# Substitutions at a Nanobody Interface with a DUF2693 Domain-Containing Protein

## The surface covered by the binder

The target surface in this study combined exposed β-strand residues with the loops beside them, and it offered the binder greasy, aromatic and charged features close together. The target was a DUF2693 domain-containing protein from Rikenellaceae, and the binder was a nanobody of 116 residues. None of the binders described here was made or assayed; structures and binding effects alike are computed predictions.

Target sequence: MKRNDLQMIMRRAWTIARTTGKTFNICLVKAWSLYRLTQRMRAGVVRFAYEKADGTLRRAAGTLHEVAATIKGTGRPNDALTIRYYDVEADGWRSFKVENFVTVY

Starting binder sequence: QVQLQESGGGLVQAGGSLRLSCVASGRTSSLFNMVWFRQAPGKERKFVAAIVAGSEYYAESVKGRFTISRDNAKNTVHLQMNSLKPEDTAVYYCHSRDRRTNEKYWGKGTQVTVSS

The two are predicted to dock like this:
């Protein structure tokens, strides 16, 4: 694990805590789950769920494997606020706010 | 720069099987994935199956009945469709993207009709 990865995990934990008001330990657990999700998505497709902005659940089949960061007009990198992924089933780039992550399944 | 051509569609009775093929030609070395979609009359195009990173992914409605496979030597992807149902009736499309440019490629589709 690189030092930059740990910094991102901590930034995401603080983002979730500020947004949700939950205890930092709970937010840190979620931030680690997001780290594991992004690592698995670099290796293939992962099925996971998150809440959309309208509060409804989205079930996704997402990947970061072999997809260039410079994809046309959709090239936002993952950061402390959002996770961006290619949805194989929707055939498109999607994103969600880190606090809206629900689970991998 | 890439052409996708589907084949293997046809008319089959419920419970039957079909095997679809998609051949990629042109500058295929940069293709990211190979995906099957289908579109029933009057409905939106829906995901069926994909191979990404050598692993197979299926829509829930076809899991256990359909099998996707890839023949890299021939730049061909197959969809073995077993236990076909009338609800599987659709035009089946092969789809891929260039991993560098994200340019989309679609085949022209092959009709699958499953009679009851």
């Amino acid at each position: 694990m690189k030092r930059n990865d740990l910094q991102m995990i901590m930034r995401r934990a603080w983002t979730i805590a500020r947004t949700t008001g939950k205890t930092f330990n709970i937010c840190l657990v979620k931030a680690w789950s997001l780290y594991r999700l992004t690592q698995r998505m670099r290796a293939g497709v992962v099925r996971f769920a998150y809440e959309k902005a309208d509060g409804t659940l989205r079930r996704a089949a997402g990947t970061l494997h072999e997809v260039a960061a410079t994809i046309k007009g959709t090239g936002r990198p993952n950061d402390a606020l959002t996770i961006r992924y290619y949805d194989v089933e929707a055939d498109g780039w999607r994103s969600f706010k880190v606090e809206n992550f629900v689970t991998v399944y | 720069q890439v052409q996708l051509q589907e084949s293997g569609g046809g008319l089959v009775q419920a419970g039957g099987s079909l095997r679809l093929s998609c051949v990629a030609s042109g500058r295929t070395s940069s293709l990211f994935n190979m995906v099957w979609f289908r579109q029933a009359p009057g409905k939106e195009r829906k995901f069926v199956a994909a191979i990404v990173a050598g692993s197979e992914y299926y829509a829930e409605s076809v899991k256990g009945r359909f099998t996707i496979s890839r023949d890299n030597a021939k730049n061909t992807v197959h969809l073995q469709m077993n236990s076909l149902k009338p609800e599987d009736t659709a035009v089946y499309y092969c789809h891929s993207r260039d991993r560098r440019t994200n340019e989309k490629y679609w085949g022209k589709g092959t009709q699958v009709t499953v009679s009851s």

Residues are numbered sequentially along each chain. In the starting model, the binder's CDR2 lay against the target's Val45, Arg47 and His65. Phe32 in CDR1 covered Glu66, Val67 and Tyr86. In CDR3, His95 and Arg97 engaged the acidic Asp91, while Arg99 lay against Glu66. Framework residues Phe37 and Phe47 completed the contact at Asp91 and at Val88 and Glu89. In each round, substitutions were made on the incumbent, the best design so far.

## Round 1: p.Ala50Leu

When p.Ala50Leu was modeled, the complex with the target was predicted to be essentially unaffected, and the incumbent was kept. Residue 50 is in CDR2, where the small alanine only grazed the target's Val88. Leucine lay against both Val45 and Val88, and the binder's Tyr57 also gained contact with Val88. The larger hydrophobic side chain suited this greasy patch, but the added contact brought no predicted gain, which the contacts do not explain.

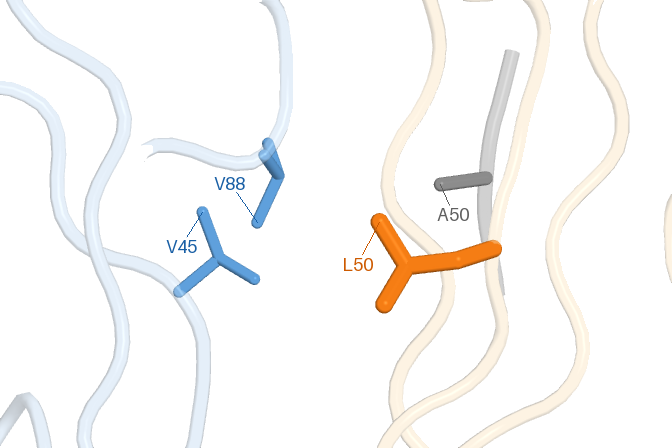
Close-up of p.Ala50Leu near the target's Val45 and Val88, with the old side chain in gray, the new one in orange and target residues in blue. Throughout, dashed lines are the polar contacts of just the one model drawn; only those that persist from model to model count as bonds in the text.

## Round 2: p.Arg100Val + p.Asn102Gly

Binding of the target by this binder after p.Arg100Val + p.Asn102Gly was predicted to remain comparable, so neither substitution was carried forward. Both residues are in CDR3. Arg100 had only slight contact with the target's Ala68 and Thr70, and Asn102 with Trp93. Val100 touched Ala69 and Thr70 just as lightly, and Gly102 did little more than graze Thr70. The likely reason is that neither original side chain had much contact to lose.

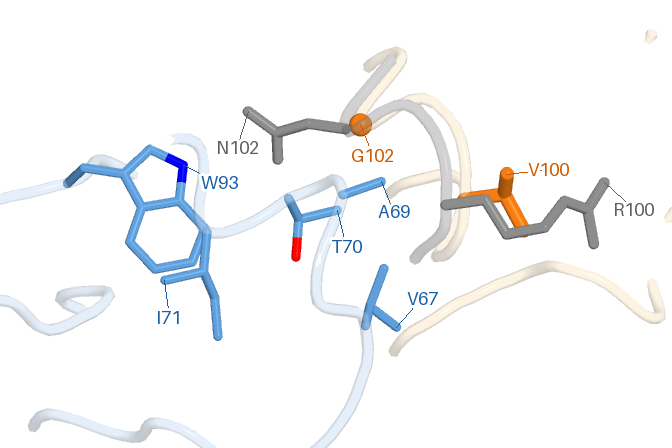
Close-up of p.Arg100Val + p.Asn102Gly, with the target's Val67, Ala69, Thr70, Ile71 and Trp93 drawn.

## Round 3: p.Asn33Ala + p.His95Phe

p.Asn33Ala + p.His95Phe was likely a severe setback, and the incumbent stood. Asn33, in CDR1, had made only marginal contact with the target's Tyr86. His95, in CDR3, had hydrogen-bonded to Asp91 and packed against it. The modeling gave no trustworthy placement for the double variant, so its new contacts cannot be described. Phenylalanine cannot hydrogen-bond through its side chain, which may have left Asp91 poorly served, but the two substitutions were not separated.

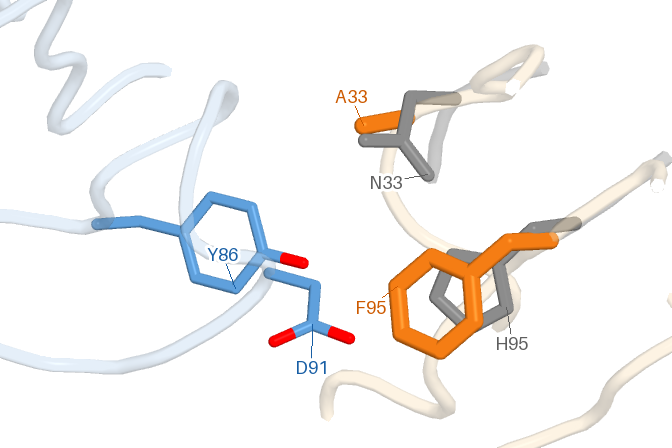
Close-up of p.Asn33Ala + p.His95Phe, with the target's Tyr86 and Asp91 drawn.

## Round 4: p.Ala50Arg

When p.Ala50Arg was modeled, the complex with the target was predicted to be strongly destabilized, and the incumbent was retained. This was the CDR2 position beside the target's Val88. Arginine replaced a small, neutral side chain with a long, charged one, and no reliable binding arrangement emerged. Leucine had been tolerated here, so charge, or length beyond leucine's, is the more plausible problem than added bulk alone.

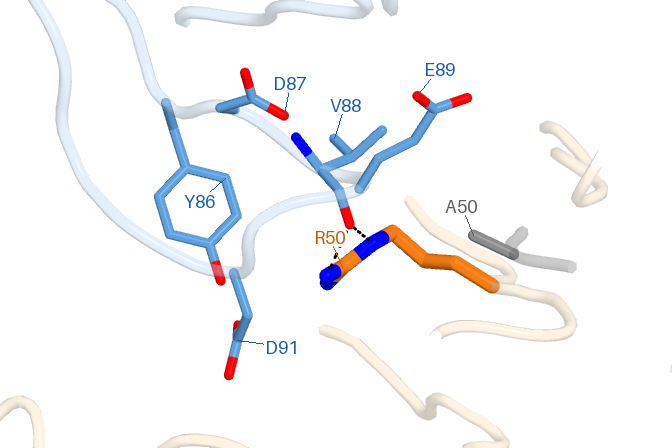
Close-up of p.Ala50Arg, with the target's Tyr86, Asp87, Val88, Glu89 and Asp91 drawn.

## Round 5: p.Phe32Ile + p.Ala53Ser

Binding of the target by this binder after p.Phe32Ile + p.Ala53Ser was predicted to deteriorate, and the incumbent was unchanged. In CDR1, Phe32 had covered the target's Glu66, Val67 and Tyr86; Ile32 kept the first two contacts but lost Tyr86. In CDR2, residue 53 stayed against His65 as either alanine or serine. The binder's Lys104 gained a hydrogen bond to the backbone of Asp91. These contacts do not settle which substitution was responsible.

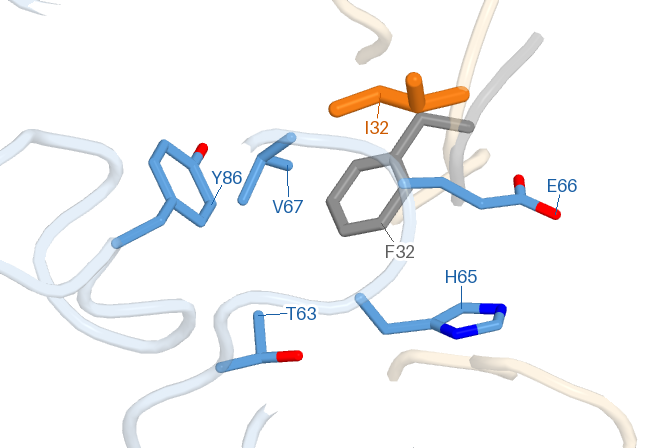
Close-up of p.Phe32Ile, with the target's Thr63, His65, Glu66, Val67 and Tyr86 drawn.

## Round 6: p.Asn102Trp

p.Asn102Trp was likely a wash, and the incumbent was kept. Asn102, in CDR3, had made only light contact with the target's Trp93. The new tryptophan packed against Val67, Tyr86 and Trp93, a plausible home for a large aromatic side chain. Why this broader contact brought no predicted benefit is not evident from the model.

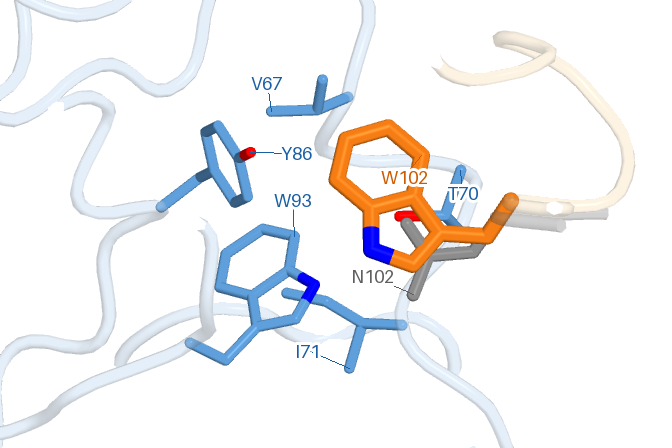
Close-up of p.Asn102Trp, with the target's Val67, Thr70, Ile71, Tyr86 and Trp93 drawn.

## Round 7: p.Phe32Thr + p.Arg99Lys

When p.Phe32Thr + p.Arg99Lys was modeled, the complex with the target was predicted to be stabilized, and both substitutions were carried forward in a new incumbent. Thr32, in CDR1, kept contact with the target's Glu66 but gave up Val67 and Tyr86. In CDR3, Lys99 still packed on Glu66 and now formed a salt bridge with it. Elsewhere, Asn102 gained packing on Ala68 and a hydrogen bond to its backbone, and Lys104 gained one to the backbone of Asp91, while Arg97 lost its salt bridge and backbone hydrogen bond at Asp91. The new charge pairing at Glu66 may have helped, but the pair was not dissected.

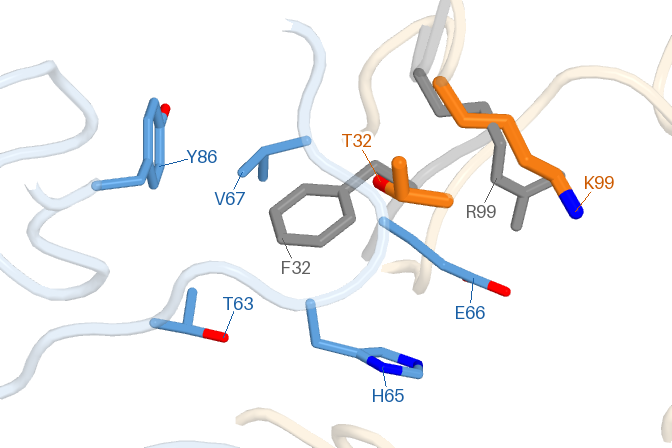
Close-up of p.Phe32Thr + p.Arg99Lys, with the target's Thr63, His65, Glu66, Val67 and Tyr86 drawn.

## Round 8: p.Ser55Gln

Binding of the target by this binder after p.Ser55Gln was predicted to remain comparable, and the incumbent held. Ser55, in CDR2, had no lasting contact with the target, and neither did the longer glutamine. Asn102 lost its hydrogen bond to the backbone of the target's Ala68, without a noticeable predicted penalty. The simplest inference is that the added length reached nothing useful.

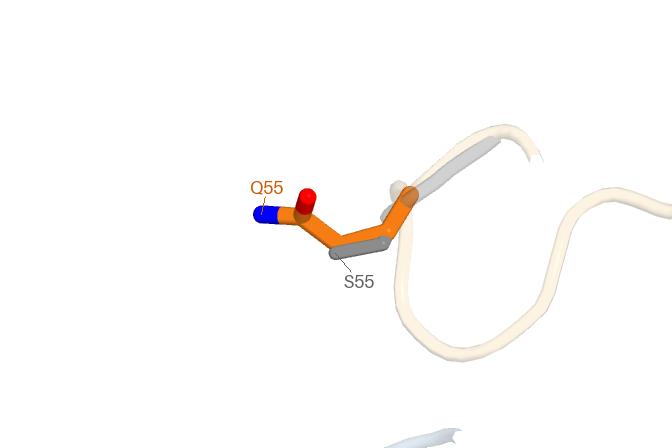
Close-up of p.Ser55Gln, where no target residue is close enough to be drawn.

## Round 9: p.Tyr58Asp + p.Asn102Arg

p.Tyr58Asp + p.Asn102Arg was likely a severe setback, and neither substitution was kept. In CDR2, residue 58 hydrogen-bonded to the target's Arg47 through its own backbone, and that bond survived the change. In CDR3, Arg102 kept the hydrogen bond to the backbone of Ala68 but exchanged packing there for packing on Trp93, and it lay near the target's Arg84. Repulsion between the two positive charges may have contributed, though the loss of Tyr58 cannot be excluded. Arg97 regained its salt bridge with Asp91, evidently without rescuing the design.

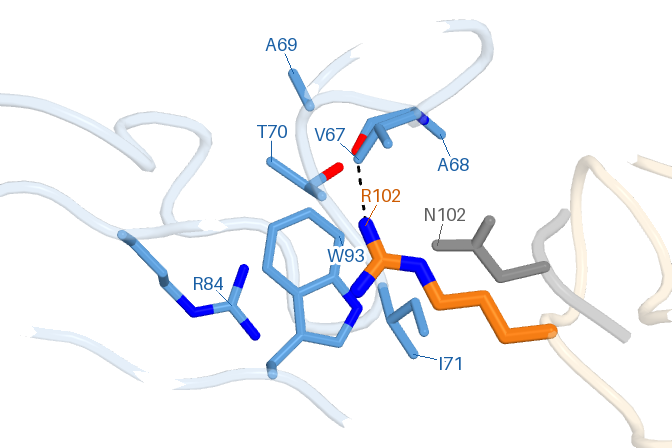
Close-up of p.Asn102Arg, with the target's Val67, Ala68, Ala69, Thr70, Ile71, Arg84 and Trp93 drawn.

## Round 10: p.Arg100Asn + p.Lys104Leu

When p.Arg100Asn + p.Lys104Leu was modeled, the complex with the target was predicted to be strongly destabilized, and the incumbent remained. Both residues are in CDR3. Residue 100 grazed the target's Ala68 before and after. Lys104, by contrast, had packed on Asp91, formed a salt bridge with it and hydrogen-bonded to its backbone; Leu104 had no steady contact at all. Losing a positive charge opposite an acid is the likelier cause, although the substitutions were tested together. Arg97 gained a hydrogen bond to the backbone of Glu66.

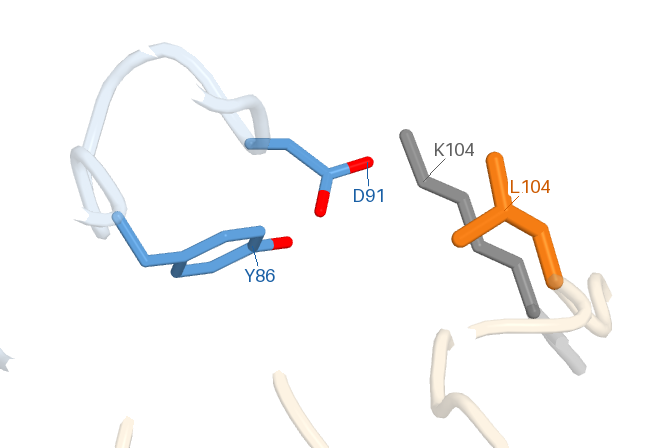
Close-up of p.Lys104Leu, with the target's Tyr86 and Asp91 drawn.

## Round 11: p.Thr32Glu + p.Thr101Asp

Binding of the target by this binder after p.Thr32Glu + p.Thr101Asp was predicted to deteriorate sharply, leaving the incumbent in place. Thr32, in CDR1, had packed on the target's Glu66, while Thr101, in CDR3, had brushed Ala68 and Thr70. No dependable arrangement was obtained for the variant. Placing glutamate where residue 32 meets Glu66 would be expected to set like charges against each other, but the contribution of Asp101 is unknown.

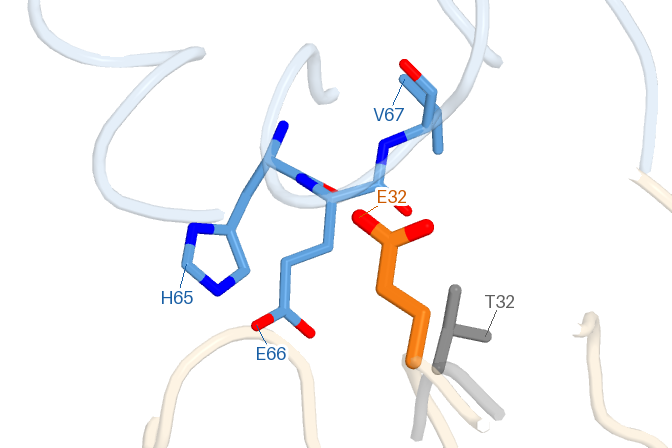
Close-up of p.Thr32Glu, laid onto the earlier design's pose, with the target's His65, Glu66 and Val67 drawn.

## Round 12: p.Tyr57Val

p.Tyr57Val was likely an improvement, and it was carried forward in a new incumbent. Tyr57, in CDR2, had packed on the target's Val45; the smaller valine kept that contact and added Ala61. A compact hydrophobic side chain plausibly suits these two small, nonpolar neighbors. Ser55 gained a hydrogen bond to the backbone of Val45 and Arg97 one to Tyr86, whereas Asn102 lost its contacts with Ala68.

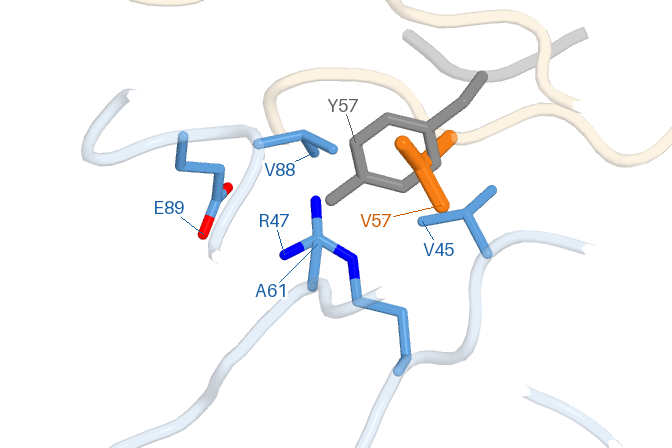
Close-up of p.Tyr57Val, with the target's Val45, Arg47, Ala61, Val88 and Glu89 drawn.

## Round 13: p.Val52Ile + p.Ala59Leu

When p.Val52Ile + p.Ala59Leu was modeled, the complex with the target was predicted to be essentially unaffected, and the incumbent was retained. Both residues are in CDR2. Ile52 kept valine's contacts with the target's Gly44, Val45 and His65 and added Thr63. Leu59 touched Arg47 as lightly as alanine had, while Val57 gained packing there. Valine and isoleucine are similar in character, which may be why so little changed.

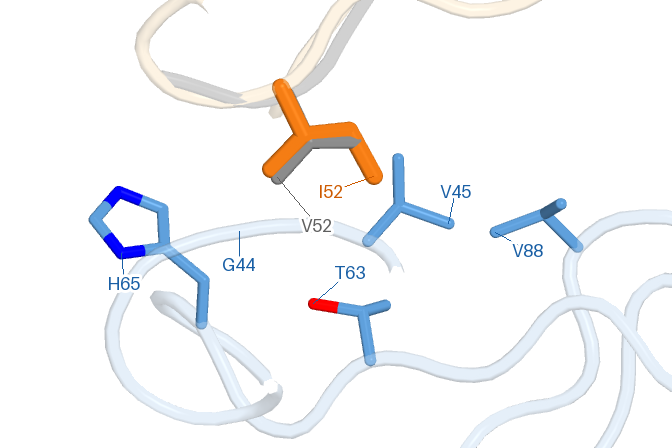
Close-up of p.Val52Ile, with the target's Gly44, Val45, Thr63, His65 and Val88 drawn.

## Round 14: p.Leu31Ile + p.Arg97Met

Binding of the target by this binder after p.Leu31Ile + p.Arg97Met was predicted to improve, and both substitutions entered a new incumbent. In CDR1, residue 31 went from slight contact with the target's Glu66 to none that lasted. In CDR3, Arg97 had packed on and hydrogen-bonded to Tyr86; Met97 gave up the hydrogen bond but packed on both Val67 and Tyr86. An uncharged, hydrophobic side chain plausibly fits that pair better, though the two substitutions were not separated. Asn33 gained a hydrogen bond to the backbone of His65, and Asn102 regained its packing on Ala68 and hydrogen bond to the backbone there.

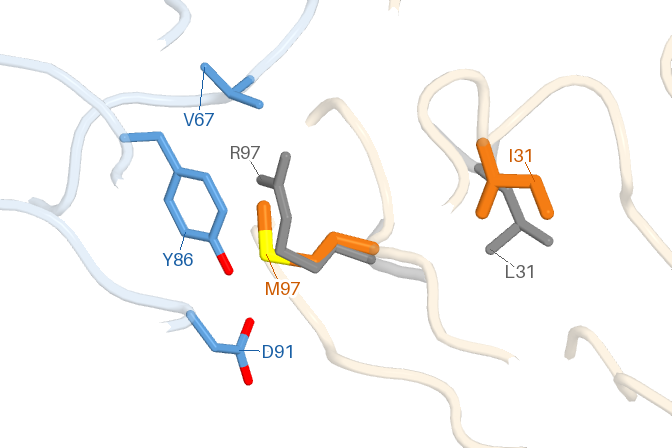
Close-up of p.Leu31Ile + p.Arg97Met, with the target's Val67, Tyr86 and Asp91 drawn.

## Round 15: p.Val57Ile + p.Thr101Ser

p.Val57Ile + p.Thr101Ser was likely a setback, and the incumbent was unchanged. In CDR2, Ile57 still packed on the target's Val45 and Arg47 but lost Ala61. In CDR3, residue 101 only skimmed Ala68 as either threonine or serine. The extra size of isoleucine may have been unwelcome at position 57, but the paired change leaves this uncertain.

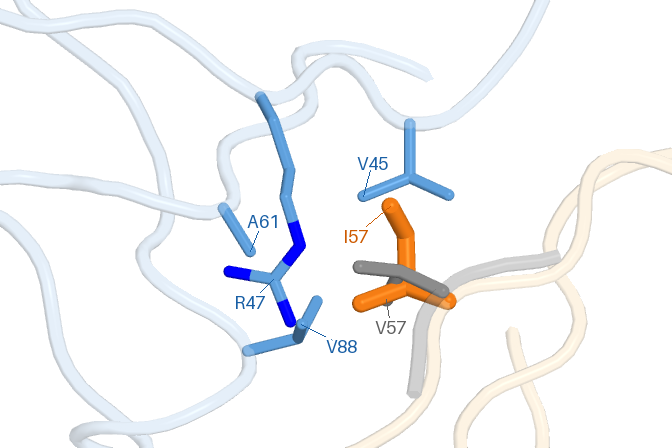
Close-up of p.Val57Ile, with the target's Val45, Arg47, Ala61 and Val88 drawn.

## Round 16: p.Thr32Trp + p.Asn102Gly

When p.Thr32Trp + p.Asn102Gly was modeled, the complex with the target was predicted to be essentially unaffected, and neither substitution was adopted. In CDR1, Trp32 spread over the target's Thr63, Glu66, Val67, Tyr86 and Val88 and hydrogen-bonded to the backbone of His65. In CDR3, Gly102 lost asparagine's contacts with Ala68 and only grazed Thr70. Asn33 lost its hydrogen bond to His65, and Lys99 lost its packing on Glu66 and a backbone-to-backbone hydrogen bond with Ala68. These gains and losses may have offset one another.

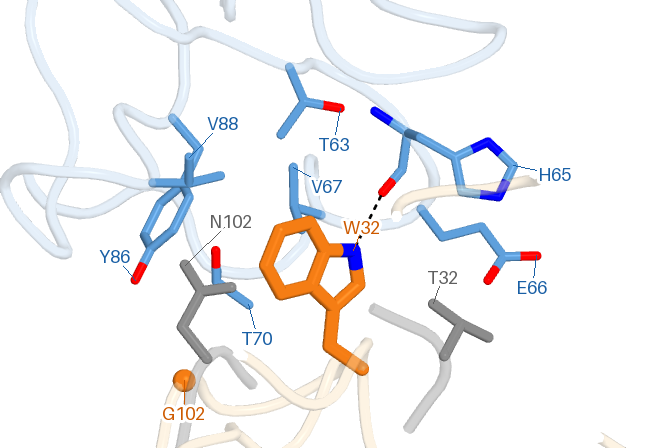
Close-up of p.Thr32Trp + p.Asn102Gly, with the target's Thr63, His65, Glu66, Val67, Thr70, Tyr86 and Val88 drawn.

## The best design

The incumbent set in round 14 was the best overall. It carried p.Leu31Ile + p.Phe32Thr + p.Tyr57Val + p.Arg97Met + p.Arg99Lys and was predicted to bind far better than the starting design.

Best binder sequence: QVQLQESGGGLVQAGGSLRLSCVASGRTSSITNMVWFRQAPGKERKFVAAIVAGSEVYAESVKGRFTISRDNAKNTVHLQMNSLKPEDTAVYYCHSMDKRTNEKYWGKGTQVTVSS

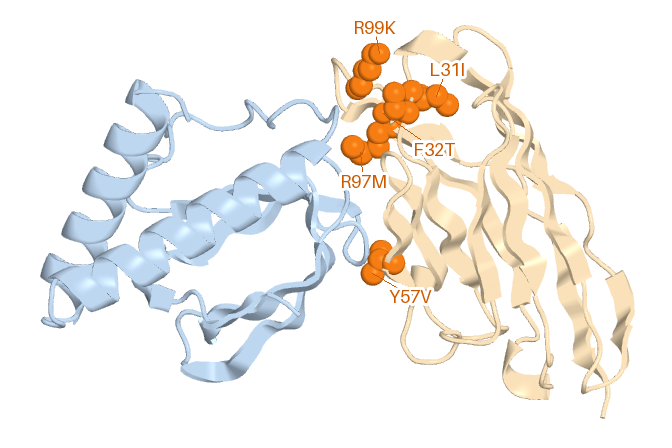
The whole final complex, with the target in pale blue, the binder in pale orange and the side chains that differ from the start shown as orange spheres.

## What this target wants from a binder

The predictions favored matching charge at the target's two acidic contact points. Asp91 was met by His95 and Lys104, and replacing either with a hydrophobic residue accompanied a large predicted loss, though always alongside a second change. Glu66 was met by Lys99, which arrived in a favorable pair. Acidic side chains facing Glu66, as at position 32, are best avoided.

Around Val45 and Ala61, the predictions favored a compact hydrophobic residue at position 57: valine alone improved on tyrosine, while isoleucine fared worse in a pair. Position 52 accepted valine or isoleucine. Position 50, near Val88, tolerated alanine or leucine but not arginine. Methionine at position 97 appeared to suit Val67 and Tyr86, with the reservation that it was tested beside p.Leu31Ile.

Position 32 was harder to read. Threonine came with an improvement, tryptophan with no change and isoleucine with a loss, each in a pair. Position 102 tolerated asparagine, tryptophan and, in pairs, glycine; arginine, near the target's Arg84, is a risk. More contact was not reliably better: leucine at position 50 and tryptophan at position 102 both touched more of the target without a predicted gain.